# Nanobody swaps against a Spirochaetia gamma-glutamylcyclotransferase family protein

The target is a gamma-glutamylcyclotransferase family protein from Spirochaetia, possibly one domain of it.

Target sequence: MHTVFVYGTLKRGFRLHDHMEGARFLAEGVLHGHRMHKITWYPAICADPEYRVYGELFEVDDAILEVLDEVEDRGILYERHLKTVDVLSLNHSGSIEMSEGSGPISEQIQAFVYIYMHPLEDGLIASGRFEK

Starting nanobody, numbered sequentially along the chain: QVQLVESGGGLVQAGGSLRLSCAASGFTIDDLRMYWYRQAPGKEREWVAAINSDDSSAEYADSVKGRFTISRDNAKNTVYLQMNSLKPEDTAVYYCYVRDEKNYWGQGTQVTVSA

Computed backbone of the complex, before any changes:
């Protein structure tokens, strides 16, 4: 099992989310030190210490991870990197609850993230939030 | 069916020029970012250039900046790569690429630059 952080069209309710079929939603998260840009209908991110990216954390098996590598054309358009992601609470009361049957939810988690391989100069999404 | 077809490759002497074309069918390129990649024998496929849909702004790999120009003609559903001041190091199969729900590649066109 692997943890992935998705910030664009793989998120719930977005165009490519069907590729996440069978994945388990864990939490929303924040990836610090990265800047988001809009390419066309999809976003991309690159390293930048002044920005942060918001997204969703999922648990996936090897089969889904292979599908995601194909969808993101790993090695051509994106590379997959292991990053530390801050976990956001799903409980609006301000409490973090332990997940049943999956162990404790930490404030930080290691997750795979797809990082764009080419220059990103136009289309800055300064908020770090990809919206419909 | 979505298809990308490259043409315009060939043999050229160093310092020469070639213009590649990538004709798209089964979809329109109008709102898509379009790319050129290349692959030399025994090497990994590498990015060469990209062109945006809106304002036709372009980005280039450092190795080709100032020598190559990517352009598009949406009315012909075609992307071009003008290659000037060619070097033997530019010898490769050149591929057109697009991401539109799925990732699509052309079959490629061979460019050979002789010393």

All structures and binding effects here are model predictions, not experimental findings.

## Round 1: Tyr35→Ile

Predicted binding after Tyr35→Ile remains comparable to that of the starting design, which stays as the reference. In the binder's CDR1, Tyr35 rests against target Leu77 and hydrogen-bonds to target Tyr116. Isoleucine only grazes them, and binder Tyr37 stops packing against target His118. The contacts don't explain why these losses cost so little.

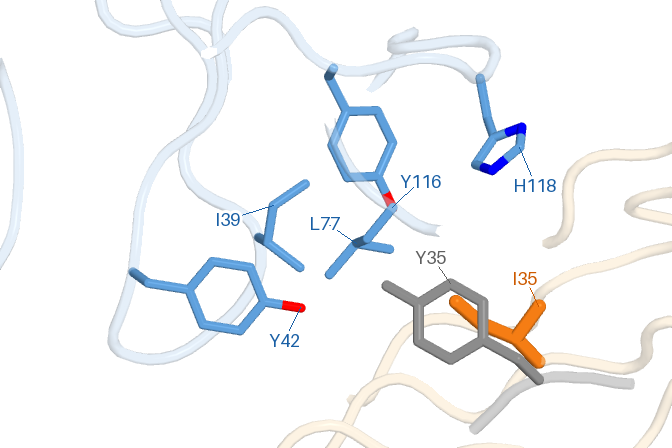
Tyr35→Ile, with the old side chain gray, the new one orange, and target residues including Leu77, Tyr116 and His118 blue. Each close-up shows one of several predicted models, with close polar atoms joined by dashes; only those that persist from model to model count as bonds in the text.

## Round 2: Ser57→His

The Ser57→His variant's engagement with the target is predicted to intensify. Serine at this CDR2 position hardly reaches Asp122 in a target loop, while histidine lies against it. The larger side chain probably fills a gap, and its polar ring suits an acidic neighbor. This becomes the reference.

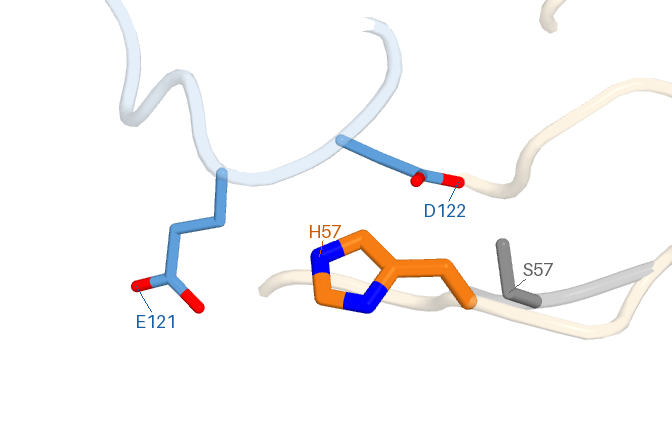
Ser57→His beside target Glu121 and Asp122.

## Round 3: Leu32→Ser

With Leu32→Ser, predicted affinity worsens, so the swap is dropped. The CDR1 leucine brushes target Thr40 and Trp41, and serine brushes only Thr40. Binder Arg33 gains a hydrogen bond to target Tyr116. Such faint changes explain little, though leucine may help hold its own loop in shape.

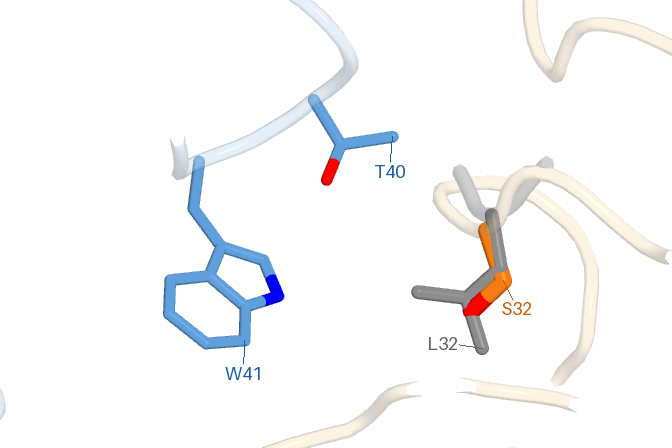
Leu32→Ser near target Thr40 and Trp41.

## Round 4: Tyr97→Phe

As for Tyr97→Phe, the binder is expected to bind worse, and tyrosine stays. This CDR3 ring keeps its contact with target Ile76 and Leu77, but without the hydroxyl it neither hydrogen-bonds to nor packs against target Asp73. Binder Arg99 gains a salt bridge to Asp73, while binder Asn103 loses its bond to the backbone of target Glu70. Tyrosine seems suited to this border between greasy and acidic surface.

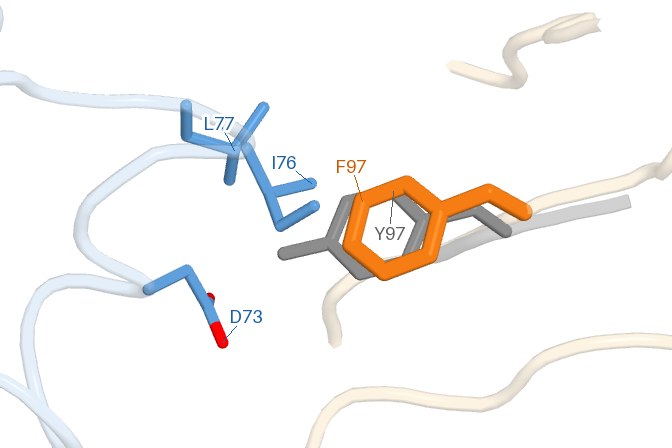
Tyr97→Phe with target Asp73, Ile76 and Leu77.

## Round 5: Tyr35→Arg

Predicted binding deteriorates sharply after Tyr35→Arg, and the reference stands. Tyrosine's contacts with target Leu77 and Tyr116 have no counterpart to examine, because the variant cannot be placed reliably on the target. A charge is plausibly hard to accommodate beside these largely nonpolar side chains.

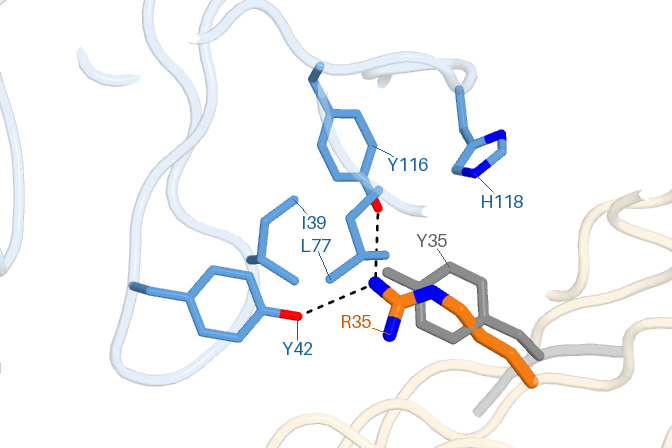
Tyr35→Arg with target Leu77, Tyr116 and His118.

## Round 6: Arg33→Met

The Arg33→Met variant's predicted engagement remains steady, and the swap is not carried forward. Both side chains at this CDR1 position lean on target Ile39. That contact apparently relies on arginine's hydrocarbon stem, which methionine can imitate without a charge.

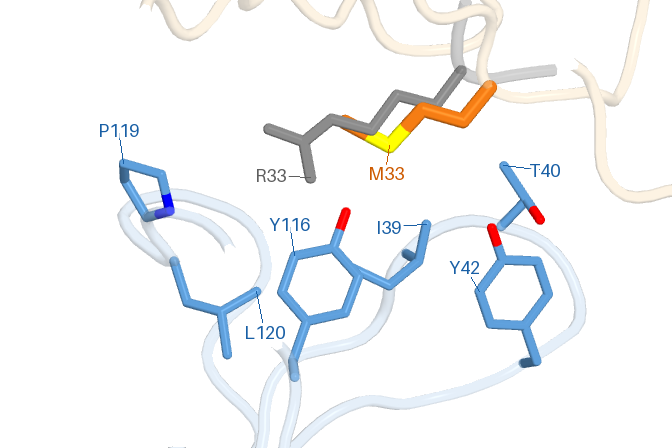
Arg33→Met near target Ile39, Thr40 and Tyr116.

## Round 7: Tyr35→Val

With Tyr35→Val, predicted affinity falls a long way, so tyrosine remains. Valine gives up target Leu77 and Tyr116 and finds no stable partner, and binder Asn52 loses a hydrogen bond to target Asp122. Valine may simply be too short, although the gulf between it and isoleucine is striking for one carbon.

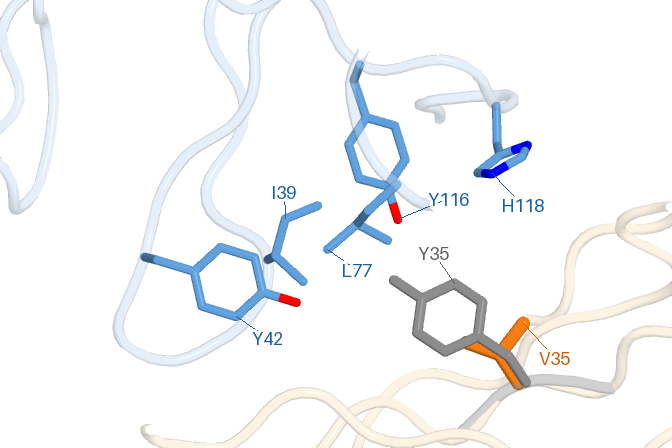
Tyr35→Val with target Leu77, Tyr116 and His118.

## Round 8: Arg33→Ile

As for Arg33→Ile, the binder is predicted to bind far worse, and the swap is discarded. Isoleucine loses target Ile39 and only skims Thr40. New contacts from binder His57 and Glu59 to target Glu121 do not compensate. Since methionine is tolerated, losing Ile39 is a likelier cause than losing the charge.

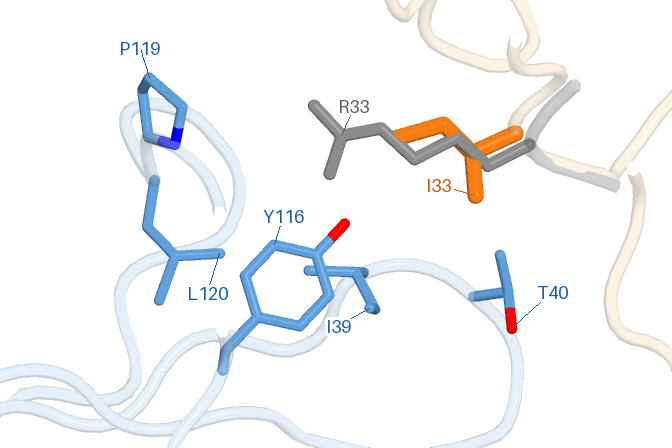
Arg33→Ile near target Ile39 and Thr40.

## Round 9: Asn103→Leu

Modelled binding after Asn103→Leu remains comparable, leaving the reference unchanged. This CDR3 asparagine hydrogen-bonds to the backbone of Glu70, in a target helix, and touches target Asp73. Leucine keeps only the latter contact. Gains elsewhere may offset the loss: binder Arg33 and Asp100 hydrogen-bond to target Tyr116 and Trp41 respectively, and binder His57 meets target Glu121.

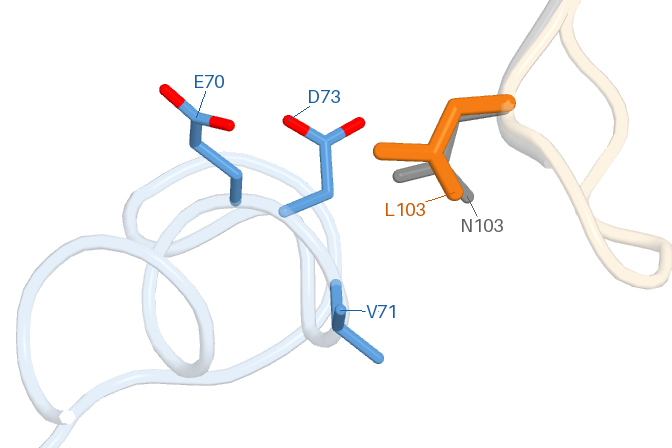
Asn103→Leu beside target Glu70, Val71 and Asp73.

## Round 10: Asn103→Tyr

The Asn103→Tyr variant's engagement is expected to strengthen, making it the reference. Tyrosine replaces the backbone bond with its own hydrogen bond to target Glu70 and lies against both Glu70 and Asp73. Binder Asp100 bonds to target Trp41, while binder Tyr97 slips off target Leu77. The Trp41 bond also appears with leucine, so tyrosine's advantage probably lies in pairing broad contact with a polar tip.

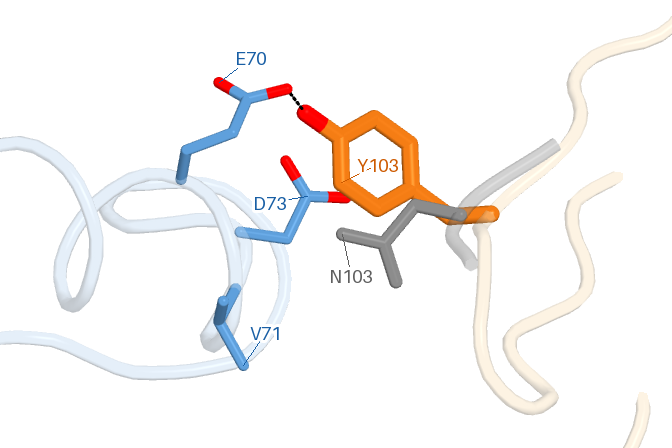
Asn103→Tyr beside target Glu70, Val71 and Asp73.

## Round 11: Glu59→Tyr

With Glu59→Tyr, predicted affinity improves, and this becomes the reference. The CDR2 glutamate touches target Pro119 and Glu121 and bonds to the Glu121 backbone, but puts two negative charges close together. Tyrosine keeps those contacts and adds hydrogen bonds to target Asp122, including its backbone. Binder Arg33 also gains a salt bridge to Asp122, and binder Tyr35 reaches target His118. Charge relief and the new contacts probably both help.

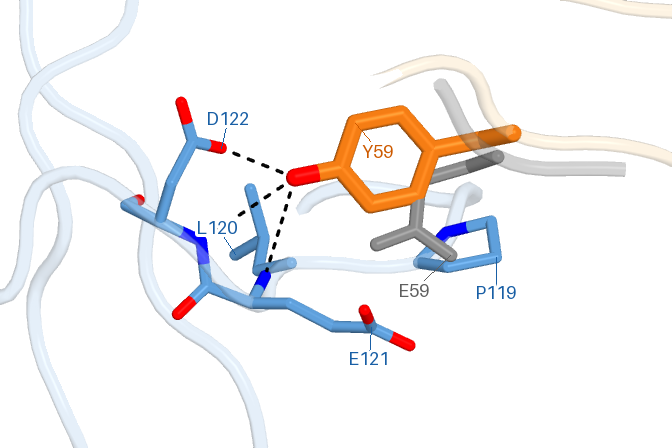
Glu59→Tyr along target Pro119, Leu120, Glu121 and Asp122.

## Round 12: Asp55→Gly

As for Asp55→Gly, the binder ends up binding better in the prediction, and the swap joins the reference. Neither residue at this CDR2 position has a lasting target contact. Binder Asn52 now packs against target Asp122, while binder Arg33 loses a hydrogen bond to target Tyr116. The effect looks indirect: glycine may ease the loop's turn, or shedding a negative charge may suit the acidic target loop.

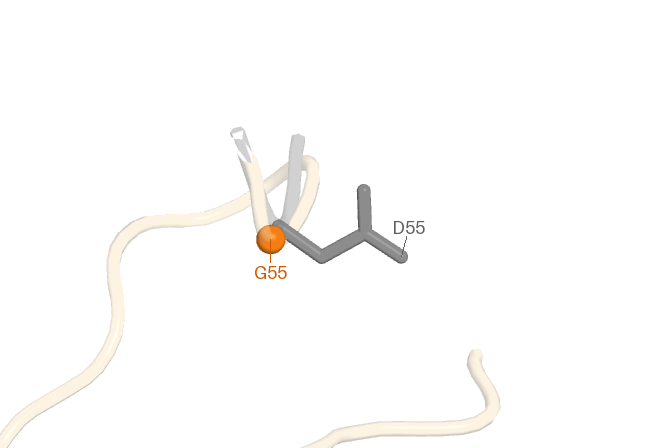
Asp55→Gly, with no target residue close enough to draw.

## Round 13: Tyr35→Arg

Predicted binding after Tyr35→Arg, now made on the updated reference, deteriorates severely, and tyrosine is retained. The ring here sits against target Leu77, Tyr116 and His118 and hydrogen-bonds to Tyr116. Arginine again yields no trustworthy placement, suggesting that the mismatch belongs to the site and persists despite changes elsewhere.

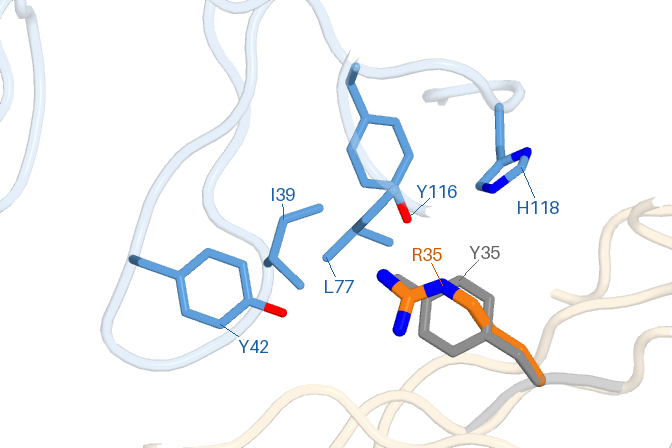
Tyr35→Arg, laid onto the earlier design's pose, with target Leu77, Tyr116 and His118.

## Round 14: Asn52→Pro

The Asn52→Pro variant's modelled engagement holds steady, so asparagine stays. Proline at this CDR2 position keeps the contact with target Asp122 but loses the hydrogen bond. Binder His57 shifts from Asp122 to target Glu121, forming a hydrogen bond there, and binder Tyr59 picks up target Leu120. The trade appears roughly even.

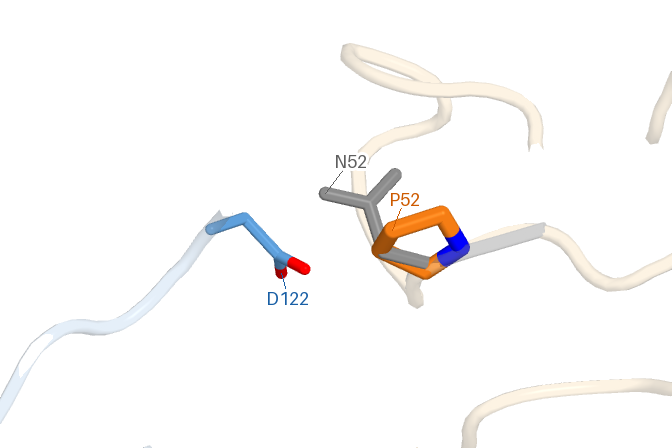
Asn52→Pro beside target Asp122.

## Round 15: Asp100→Pro

With Asp100→Pro, predicted affinity worsens, and the swap is set aside. The CDR3 aspartate hydrogen-bonds to target Trp41, and proline still manages a bond through its backbone. Next door, however, binder Glu101 stops packing against target Arg15 and Trp41. Proline's rigidity may bend the loop enough to displace that neighbor.

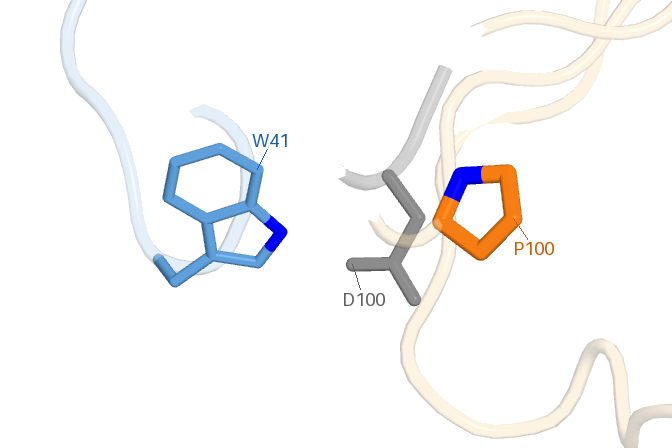
Asp100→Pro beside target Trp41.

## Round 16: Tyr35→Phe

As for Tyr35→Phe, the binder is computed to bind worse, and the reference holds. Phenylalanine keeps target Leu77 and His118 but loses both the packing and the hydrogen bond with target Tyr116. Binder Asp31 also loses its backbone bond to target Thr40. The hydroxyl seems useful in this setting, though isoleucine's result on the starting design shows that it is not always required.

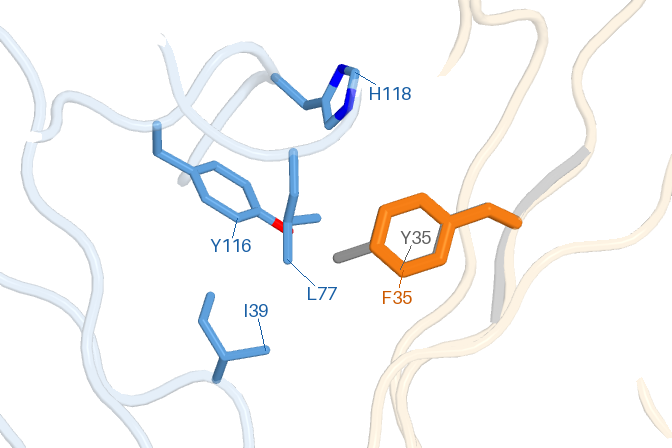
Tyr35→Phe with target Leu77, Tyr116 and His118.

## Round 17: Arg33→Pro

Predicted binding after Arg33→Pro remains comparable, and arginine is kept. Proline forfeits the salt bridge to target Asp122 but holds on to target Ile39 and adds Thr40, while binder Arg99 gains a backbone hydrogen bond to target Tyr42. Both tolerated replacements at this position keep Ile39, which supports that contact as the important one.

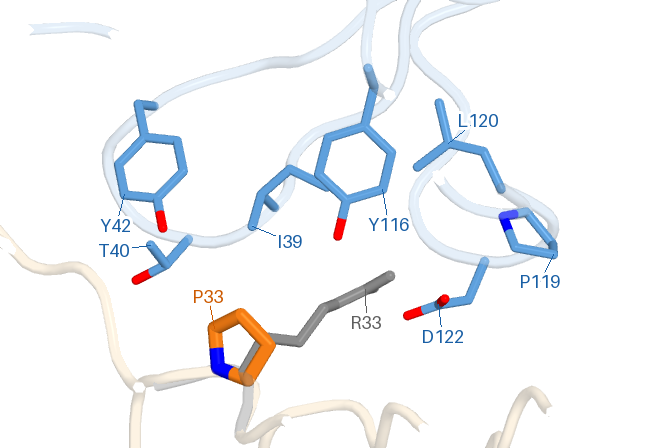
Arg33→Pro near target Ile39, Thr40, Tyr42 and Asp122.

## The final design

The best design overall carries Ser57→His + Asn103→Tyr + Glu59→Tyr + Asp55→Gly. It is predicted to bind far better than the start, with a confidently modelled interface.

Final sequence: QVQLVESGGGLVQAGGSLRLSCAASGFTIDDLRMYWYRQAPGKEREWVAAINSDGSHAYYADSVKGRFTISRDNAKNTVYLQMNSLKPEDTAVYYCYVRDEKYYWGQGTQVTVSA

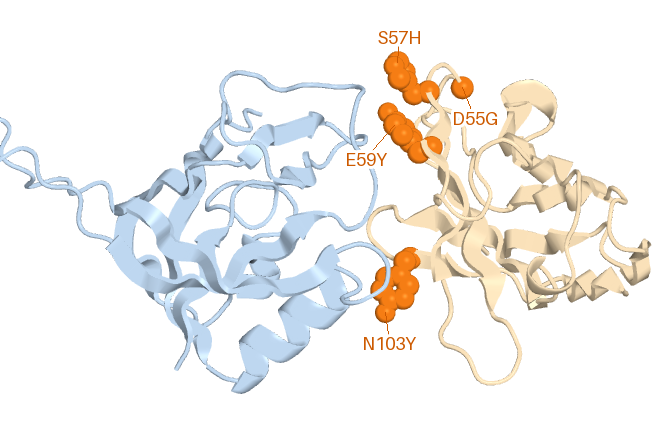
The whole final complex, with the target pale blue, the binder pale orange, and side chains that differ from the start as orange spheres.

## What this target wants from a binder

Around target Ile76, Leu77, Tyr116 and His118, the predictions favor aromatic side chains. Binder Tyr35 and Tyr97 each combine packing with a hydrogen bond, and both outperform phenylalanine. Framework Tyr37, Trp47 and Trp105 cover Ile76, His118 and Pro119, though no swap tests them.

At the acidic patches, the predictions favor rings that can hydrogen-bond: binder Tyr103 at target Glu70 and Asp73, and binder His57 and Tyr59 along the loop from Pro119 to Asp122. Nearby, binder position 55 does better with glycine than aspartate.

Binder position 33 appears to need contact with target Ile39, which arginine, methionine and proline all supply. Binder Arg99 and Glu101, also untested, form salt bridges with target Glu72 and Arg15 respectively.

On the binder, the predictions argue most strongly against arginine or valine at 35 and isoleucine at 33. They also disfavor serine at 32, proline at 100, and a negative charge at 59 facing the target's Glu121.